The binder covers a mostly helical surface of a DUF4375 domain-containing protein from Aquimarina, where acidic side chains lie among aromatic and other nonpolar ones. The binder is a nanobody, with three binding loops (CDR1 to CDR3) on a framework. All structures and binding effects described here come from computation, and none has been measured.

Target: MSISDLDQKWFDFTGQYVDKLNQNNGDWSQLTKEEQELAALWRLEMDVHNGGFLQFFTNWGIDCYEHAIRCLKKIGAKKSLDIIRSSFTVIDKYKEDKRLKAYFDLYKLISEDDHTQLDLLDNQYWELPDNIQELTFRVYQVR

Starting nanobody: QVQLVESGGGLVQPGRSLRLSCAASGYDGEPKRMAWYRQAPGKQRELVASIKNRSHIYYADSVKGRFTISRDNGKNTVYLQMNSLKPEDTAVYYCNVGIFFYWGQGTQVTVSS

In silico complex, binder last:
């Protein structure tokens, strides 16, 4: 099986739960626990591999993060879990900043040093320390 | 559907150069990140180089100083210039575009005397 075949199957499988979330106006409570985990994992992979953790947090916030780390723990992606938790520690420093009205504000509030730290964590994540696709299928029943 | 087409692989002797390219199509806009990964027989897929926003460039330690990643302005094409090739660079090289989490079919690079 080529890399693209496995990744496409994973993308289609997890993406259906993002579709369900969108059909419910972003209301996570309309999804089951397992559906929340898979939808959040899709958002994590799409956003982090495109624009890094900063893109993920600014687009999807803490609720998505909580579902994503639950998913990573459940599938045994320990290295990836450690990396995203470290990225959250950087983001969480800004929770009391009065200028933070929405997570999009982080793009202009994050210090240069914290951008550098997030870039380092992005690179670690991009090295694919866990095989997320295989771990997902190992844990979640697929068809 | 996003399509990624890699080209430029081949069989070369150690010390020579190759230039890989990857054209991405089937989507609107410009992806923020494009990357090259490689996979040798019996080994896990590894990151070789990535470029985000044309300015945030990463190289694996094994290729620093020998490989250069770049991308074309106005086109969704990423390049990997591979100089001073070594037998340990032998692998299938895959293009990755982060916005859609897709991989190309790969292009074989074989470095052998």
């Amino acid at each position: 099986m080529s890399i693209s075949d496995l990744d496409q199957k994973w993308f289609d499988f997890t993406g259906q739960y993002v579709d369900k979330l969108n059909q419910n106006n972003g209301d996570w409570s309309q999804l089951t626990k397992e559906e929340q985990e898979l939808a959040a994992l899709w958002r994590l992979e799409m956003d982090v591999h495109n624009g890094g953790f900063l893109q993920f947090f600014t687009n999807w916030g803490i609720d998505c993060y909580e579902h994503a780390i639950r998913c990573l723990k459940k599938i045994g992606a320990k290295k990836s879990l450690d990396i995203i938790r470290s990225s959250f520690t950087v983001i969480d420093k800004y929770k009391e900043d009065k200028r933070l009205k929405a997570y999009f504000d982080l793009y202009k509030l994050i210090s240069e040093d914290d951008h550098t730290q997030l870039d380092l964590l992005d690179n670690q994540y991009w090295e694919l320390p866990d095989n997320i696709q295989e771990l997902t299928f190992r844990v979640y029943q697929v068809r | 559907q996003v399509q990624l087409v890699e080209s430029g692989g081949g069989l070369v002797q150690p010390g020579r150069s190759l230039r890989l390219s990857c054209a991405a199509s089937g989507y609107d806009g410009e992806p923020k990140r494009m990357a090259w990964y490689r996979q040798a027989p019996g080994k896990q897929r590894e990151l070789v180089a990535s470029i985000k926003n044309r300015s945030h460039i990463y190289y694996a330690d094994s290729v620093k100083g020998r490989f250069t990643i770049s991308r074309d302005n106005g086109k969704n094409t990423v390049y990997l210039q591979m100089n001073s090739l070594k037998p340990e660079d032998t692998a299938v090289y895959y293009c990755n575009v982060g916005i859609f989490f897709y991989w190309g079919q790969g292009t074989q690079v074989t470095v052998s005397s």

Numbering runs sequentially along each chain, without an antibody scheme. Every swap is in the nanobody, and each trial is built on and compared with the best design so far.

What does K32Y do in CDR1? The binder's Lys32 rests on the target's Asn50, hydrogen-bonds to it through the backbone, and also bonds to Gln55.

Result: The swap is predicted to be very damaging, and no reliable bound arrangement emerges. A rigid aromatic ring may fit poorly where a flexible chain lay.

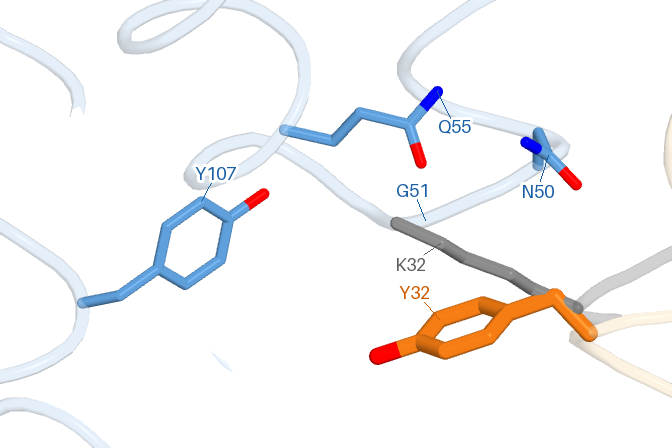
K32Y near the target's Asn50, Gly51 and Gln55, with the old side chain gray, the new one orange and target residues blue. Only one of the repeated predictions is pictured each time, with dashes for its possible hydrogen bonds; the text counts only contacts that most of the models share.

How does G98P fare in CDR3? Gly98 only grazes the target's Met46, His49 and Asn50.

Result: It is predicted to be tolerated, with no real gain. Pro98 lies against Asn50, and the binder's Phe101 trades the target's His49 for Phe11, while Lys32 loses its backbone bond. These shifts may cancel out.

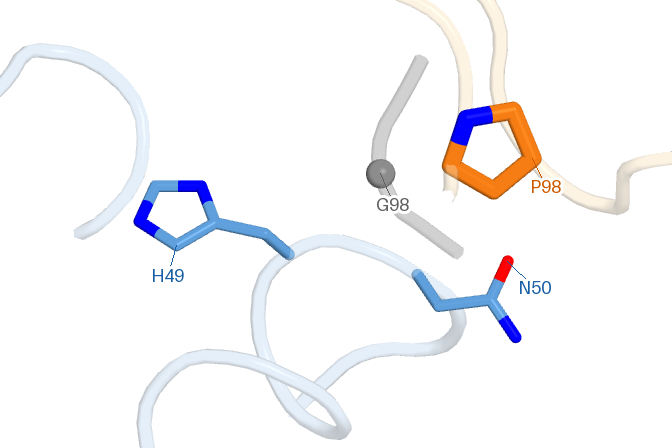
G98P with the target's His49 and Asn50.

What follows from I99T, one position along? Ile99 leans on the target's Asn50.

Result: The smaller, more polar residue is predicted to be harmless, leaving things about level. Thr99 meets Met46 instead, and the binder's Phe100 takes over from Phe101 against the target's His49. The loop seems able to redistribute its contacts.

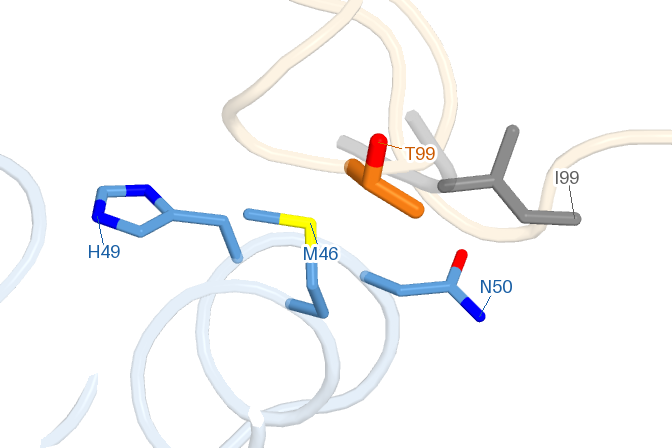
I99T with the target's Met46, His49 and Asn50.

What happens with R54D and F100R together? Arg54 in CDR2 has no lasting hold on the target, and Phe100 in CDR3 just brushes its Phe11 and Met46.

Result: The pair is computed to be unfavorable. Asp54 stays unengaged, while Arg100 forms salt bridges with the target's Asp7 and Glu45, bonds to Gln133 and touches His49. However, the binder's Lys32, Arg33 and Lys52 lose contacts with the target's Asn50 and Gly51. That loss may outweigh the new charge pairing, though neither swap can be blamed individually.

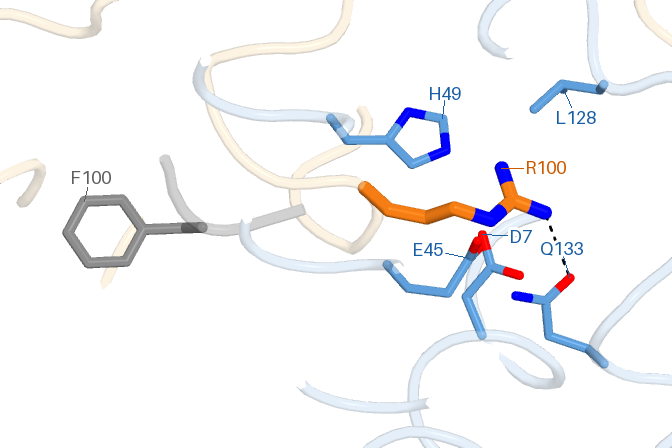
F100R with the target's Asp7, Glu45, His49 and Gln133, the old binder laid onto the new pose.

What is the effect of K52H in CDR2? Lys52 sits against the target's Gly51 and forms salt bridges with Asp119 and Asp122.

Result: This swap is predicted to be harmful, and the binder cannot be placed with confidence. Histidine is shorter and mostly uncharged, so it probably serves these acidic partners less well.

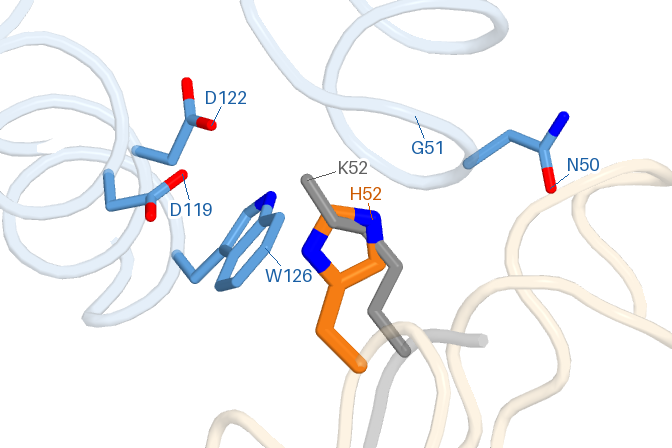
K52H with the target's Gly51, Asp119 and Asp122.

How do K32G and G98N work as a pair? Lys32 engages the target's Asn50 and Gln55, while Gly98 skims Met46, His49 and Asn50.

Result: Together they are predicted to be damaging, with no dependable model of the complex. Both positions border Asn50 and might disturb the fit there, but this trial cannot separate them.

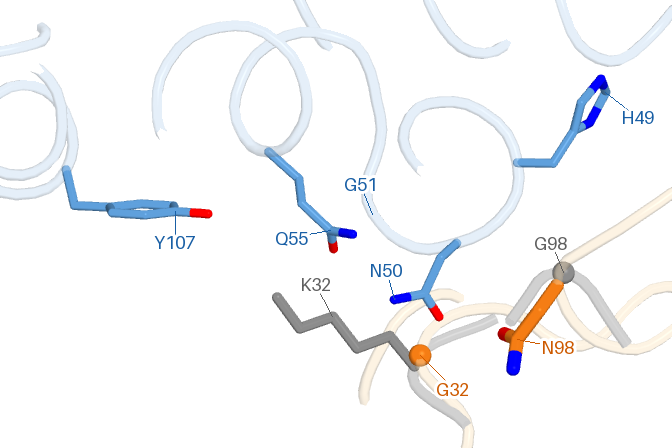
G98N and K32G with the target's His49, Asn50 and Gln55.

What comes of Y58N with F101V? Tyr58 in CDR2 lies on the target's Asn123 and hydrogen-bonds to Glu127. Phe101 in CDR3 contacts Met46, His49 and Gln133.

Result: Replacing both rings is predicted to be tolerated, neither better nor worse. Asn58 keeps only the Asn123 contact, and Val101 moves to Gln8 and Phe11. The binder's Phe100 picks up the target's His49 and Gln133, which may compensate.

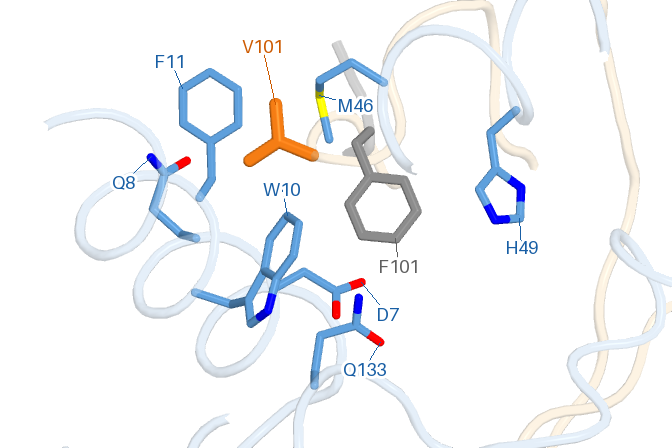
F101V with the target's Gln8, Phe11, Met46, His49 and Gln133.

What about F100M? Phe100 makes only glancing contact with the target's Phe11 and Met46.

Result: The swap is computed to be neutral. Met100 is just as loosely engaged with the same residues, so exchanging one nonpolar side chain for another probably matters little here.

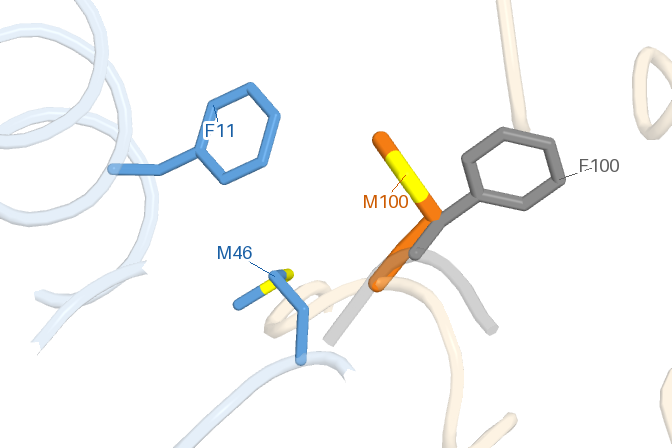
F100M with the target's Phe11 and Met46.

Where do Y58T and I99R lead? Tyr58 contacts the target's Asn123 and Glu127, and Ile99 rests on Asn50.

Result: This combination is predicted to be severely harmful, and its placement on the target is uncertain. Since position 58 has lost its ring before without a net cost, the long, charged Arg99 is a plausible cause, but neither swap is tested alone.

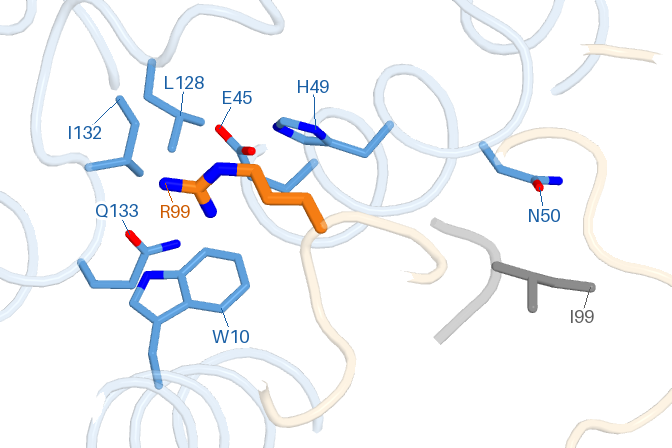
I99R with the target's Glu45, His49 and Asn50, the variant laid onto the earlier design's pose.

How does the design respond to G98I? Gly98, which has no side chain, sits at the fringe of the target's Met46, His49 and Asn50.

Result: The response is computed to be unfavorable. Ile98 hardly reaches Met46 and Asn50, while the binder's Lys52 loses its salt bridge to the target's Asp119 and Phe101 leaves His49. The branched side chain may shift the binder without adding useful packing.

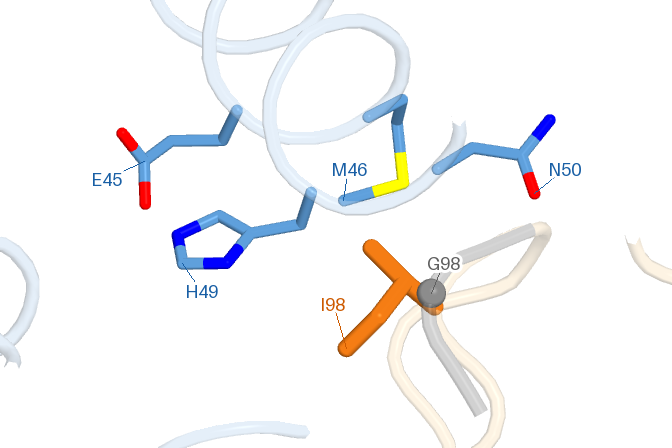
G98I with the target's Met46, His49 and Asn50.

What does I99E bring? Ile99 offers a nonpolar surface to the target's Asn50.

Result: Glutamate is predicted to be damaging, and no trustworthy binding pose is found. Given that neutral threonine is accepted, a negative charge may be unwelcome on this acidic face of the target.

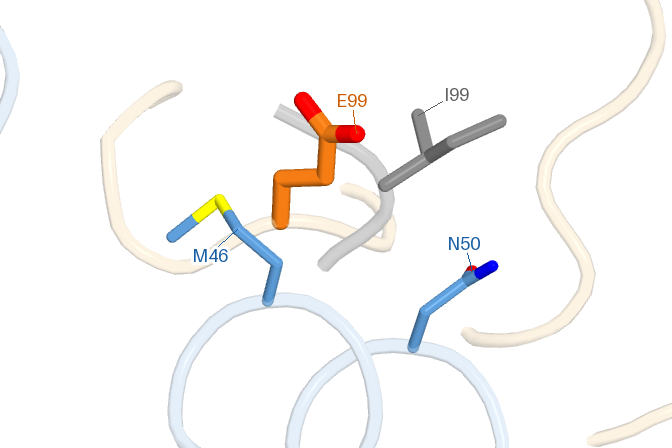
I99E with the target's Met46 and Asn50.

What changes with G98S? Gly98 lies close to the target's Met46, His49 and Asn50 but scarcely engages them.

Result: The swap is predicted to be harmful. Ser98 touches His49 and Asn50 and hydrogen-bonds to the backbone of the former and to the latter, so the contacts do not explain the decline. Glycine and proline both have unusual backbone preferences, and loop shape may matter more here than added bonds.

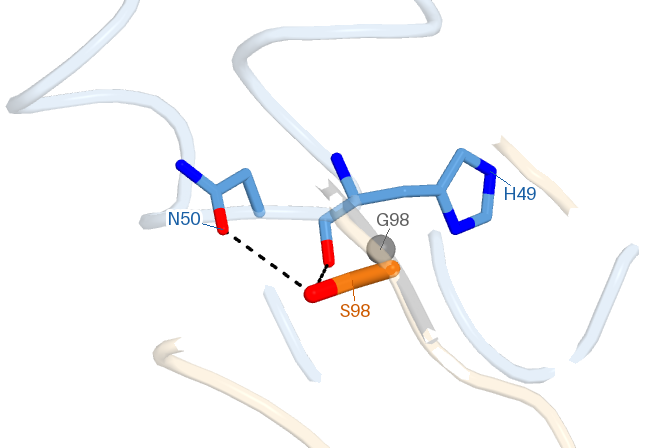
G98S with the target's His49 and Asn50.

What happens when K32G is paired with Y102I? Lys32 contacts the target's Asn50 and Gln55, and Tyr102 in CDR3 lies against Phe11.

Result: The pair is predicted to be highly advantageous and is carried forward in the new best design so far. Gly32 keeps the backbone bond to Asn50, while Ile102 has no persistent contact. In CDR2, His56 now touches and bonds to the target's Asp119, and Lys52 gives up that partner but bonds to the backbone of Gly51. The binder's Phe101 leaves the target's His49. Smaller side chains may let the nanobody settle differently, but neither swap earns sole credit, and K32G also appeared in a pair that fared worse.

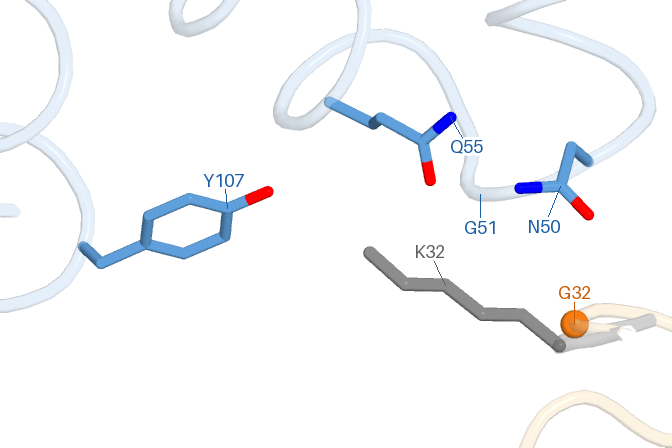
K32G with the target's Asn50, Gly51 and Gln55.

What does F101Y do in this setting? Phe101 now sits among the target's Asp7, Trp10, Phe11, Glu45, Met46 and Gln133.

Result: The swap is predicted to be helpful, and it too is kept. Tyr101 retains this packing, apart from Gln133, and hydrogen-bonds to Glu45, while the binder's Ile99 reaches the target's Phe11. Tyrosine probably suits the site because its ring covers nonpolar surface and its hydroxyl can pair with an acid.

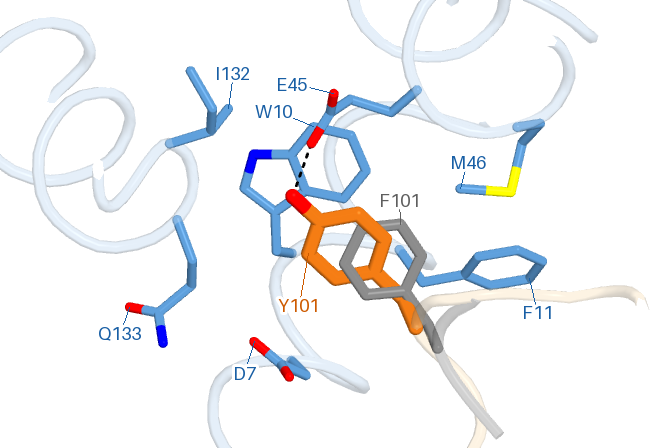
F101Y with the target's Asp7, Trp10, Phe11, Glu45 and Met46.

How do H56R and I99V fare together? His56 hydrogen-bonds to the target's Asp119 and Asn123 and nestles against Asp119, Asp122 and Trp126. Ile99 touches Phe11.

Result: They are computed to be strongly unfavorable. Arg56 forms salt bridges with Glu112 and Asp119 and bonds to His115, but leaves Asp122, Asn123 and Trp126, and Val99 loses Phe11. The binder's Lys52 gains salt bridges, while its Arg33, Tyr58 and Phe100 lose packing. The extra charge pairs apparently fail to replace a close fit, though the two swaps' shares are unknown.

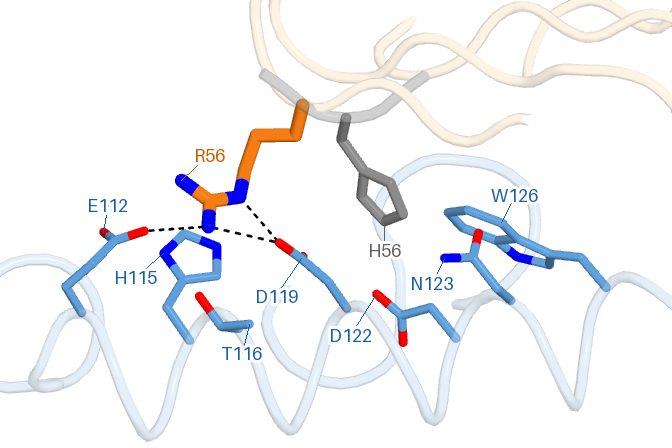
H56R with the target's Glu112, His115, Asp119, Asn123 and Trp126.

What is the outcome of S50F in CDR2? The binder's Ser50 is in faint contact with the target's Trp126.

Result: The swap is predicted to be very harmful, leaving no credible bound model. A large ring probably lacks room beside Trp126, which other binder residues already surround.

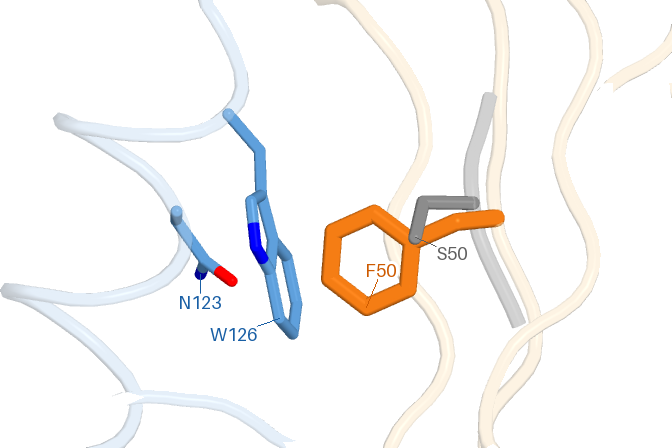
S50F with the target's Asn123 and Trp126.

The best design overall carries K32G, F101Y and Y102I. It is predicted to be far better than the start, and its interface is modelled with confidence.

Final nanobody: QVQLVESGGGLVQPGRSLRLSCAASGYDGEPGRMAWYRQAPGKQRELVASIKNRSHIYYADSVKGRFTISRDNGKNTVYLQMNSLKPEDTAVYYCNVGIFYIWGQGTQVTVSS

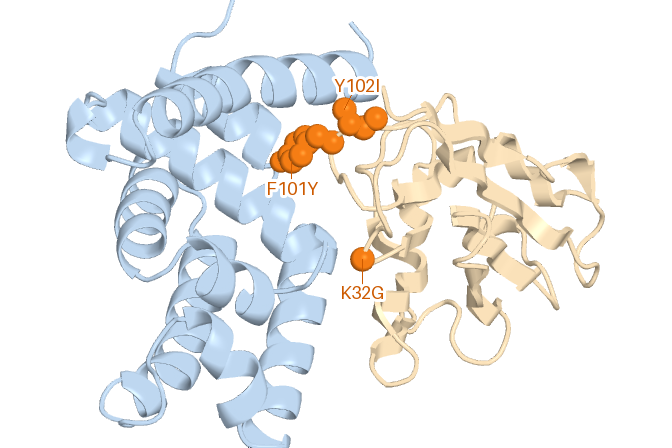
The whole final complex, with the target pale blue, the binder pale orange and side chains that differ from the start as orange spheres.

The predictions favor a binder that fits closely around the target's His49, Asn50 and Gly51, using the backbone of Gly32, Arg33 and the long, positive Lys52. They favor tyrosine at binder position 101, packed by the target's Trp10, Phe11 and Met46 and bonded to Glu45, with nonpolar Ile99 and Ile102 also meeting Phe11 in the final model. The rings of the binder's His56 and Tyr58 add packing and hydrogen bonds along the target's helix from Asp119 to Glu127, although Tyr58 seems replaceable in at least one setting. The framework contributes too, though it is never varied: Tyr37 and Leu47 cover the target's Trp126 to Leu128, and Arg45 and Trp103 hold its Asp7.

The predictions argue against aromatic bulk at binder positions 32 and 50, histidine at 52, and charge at 99, most clearly negative charge. At 98, only proline matches glycine among the residues tried. New salt bridges or hydrogen bonds are no guarantee of better predicted binding, especially when existing contacts are lost to make them.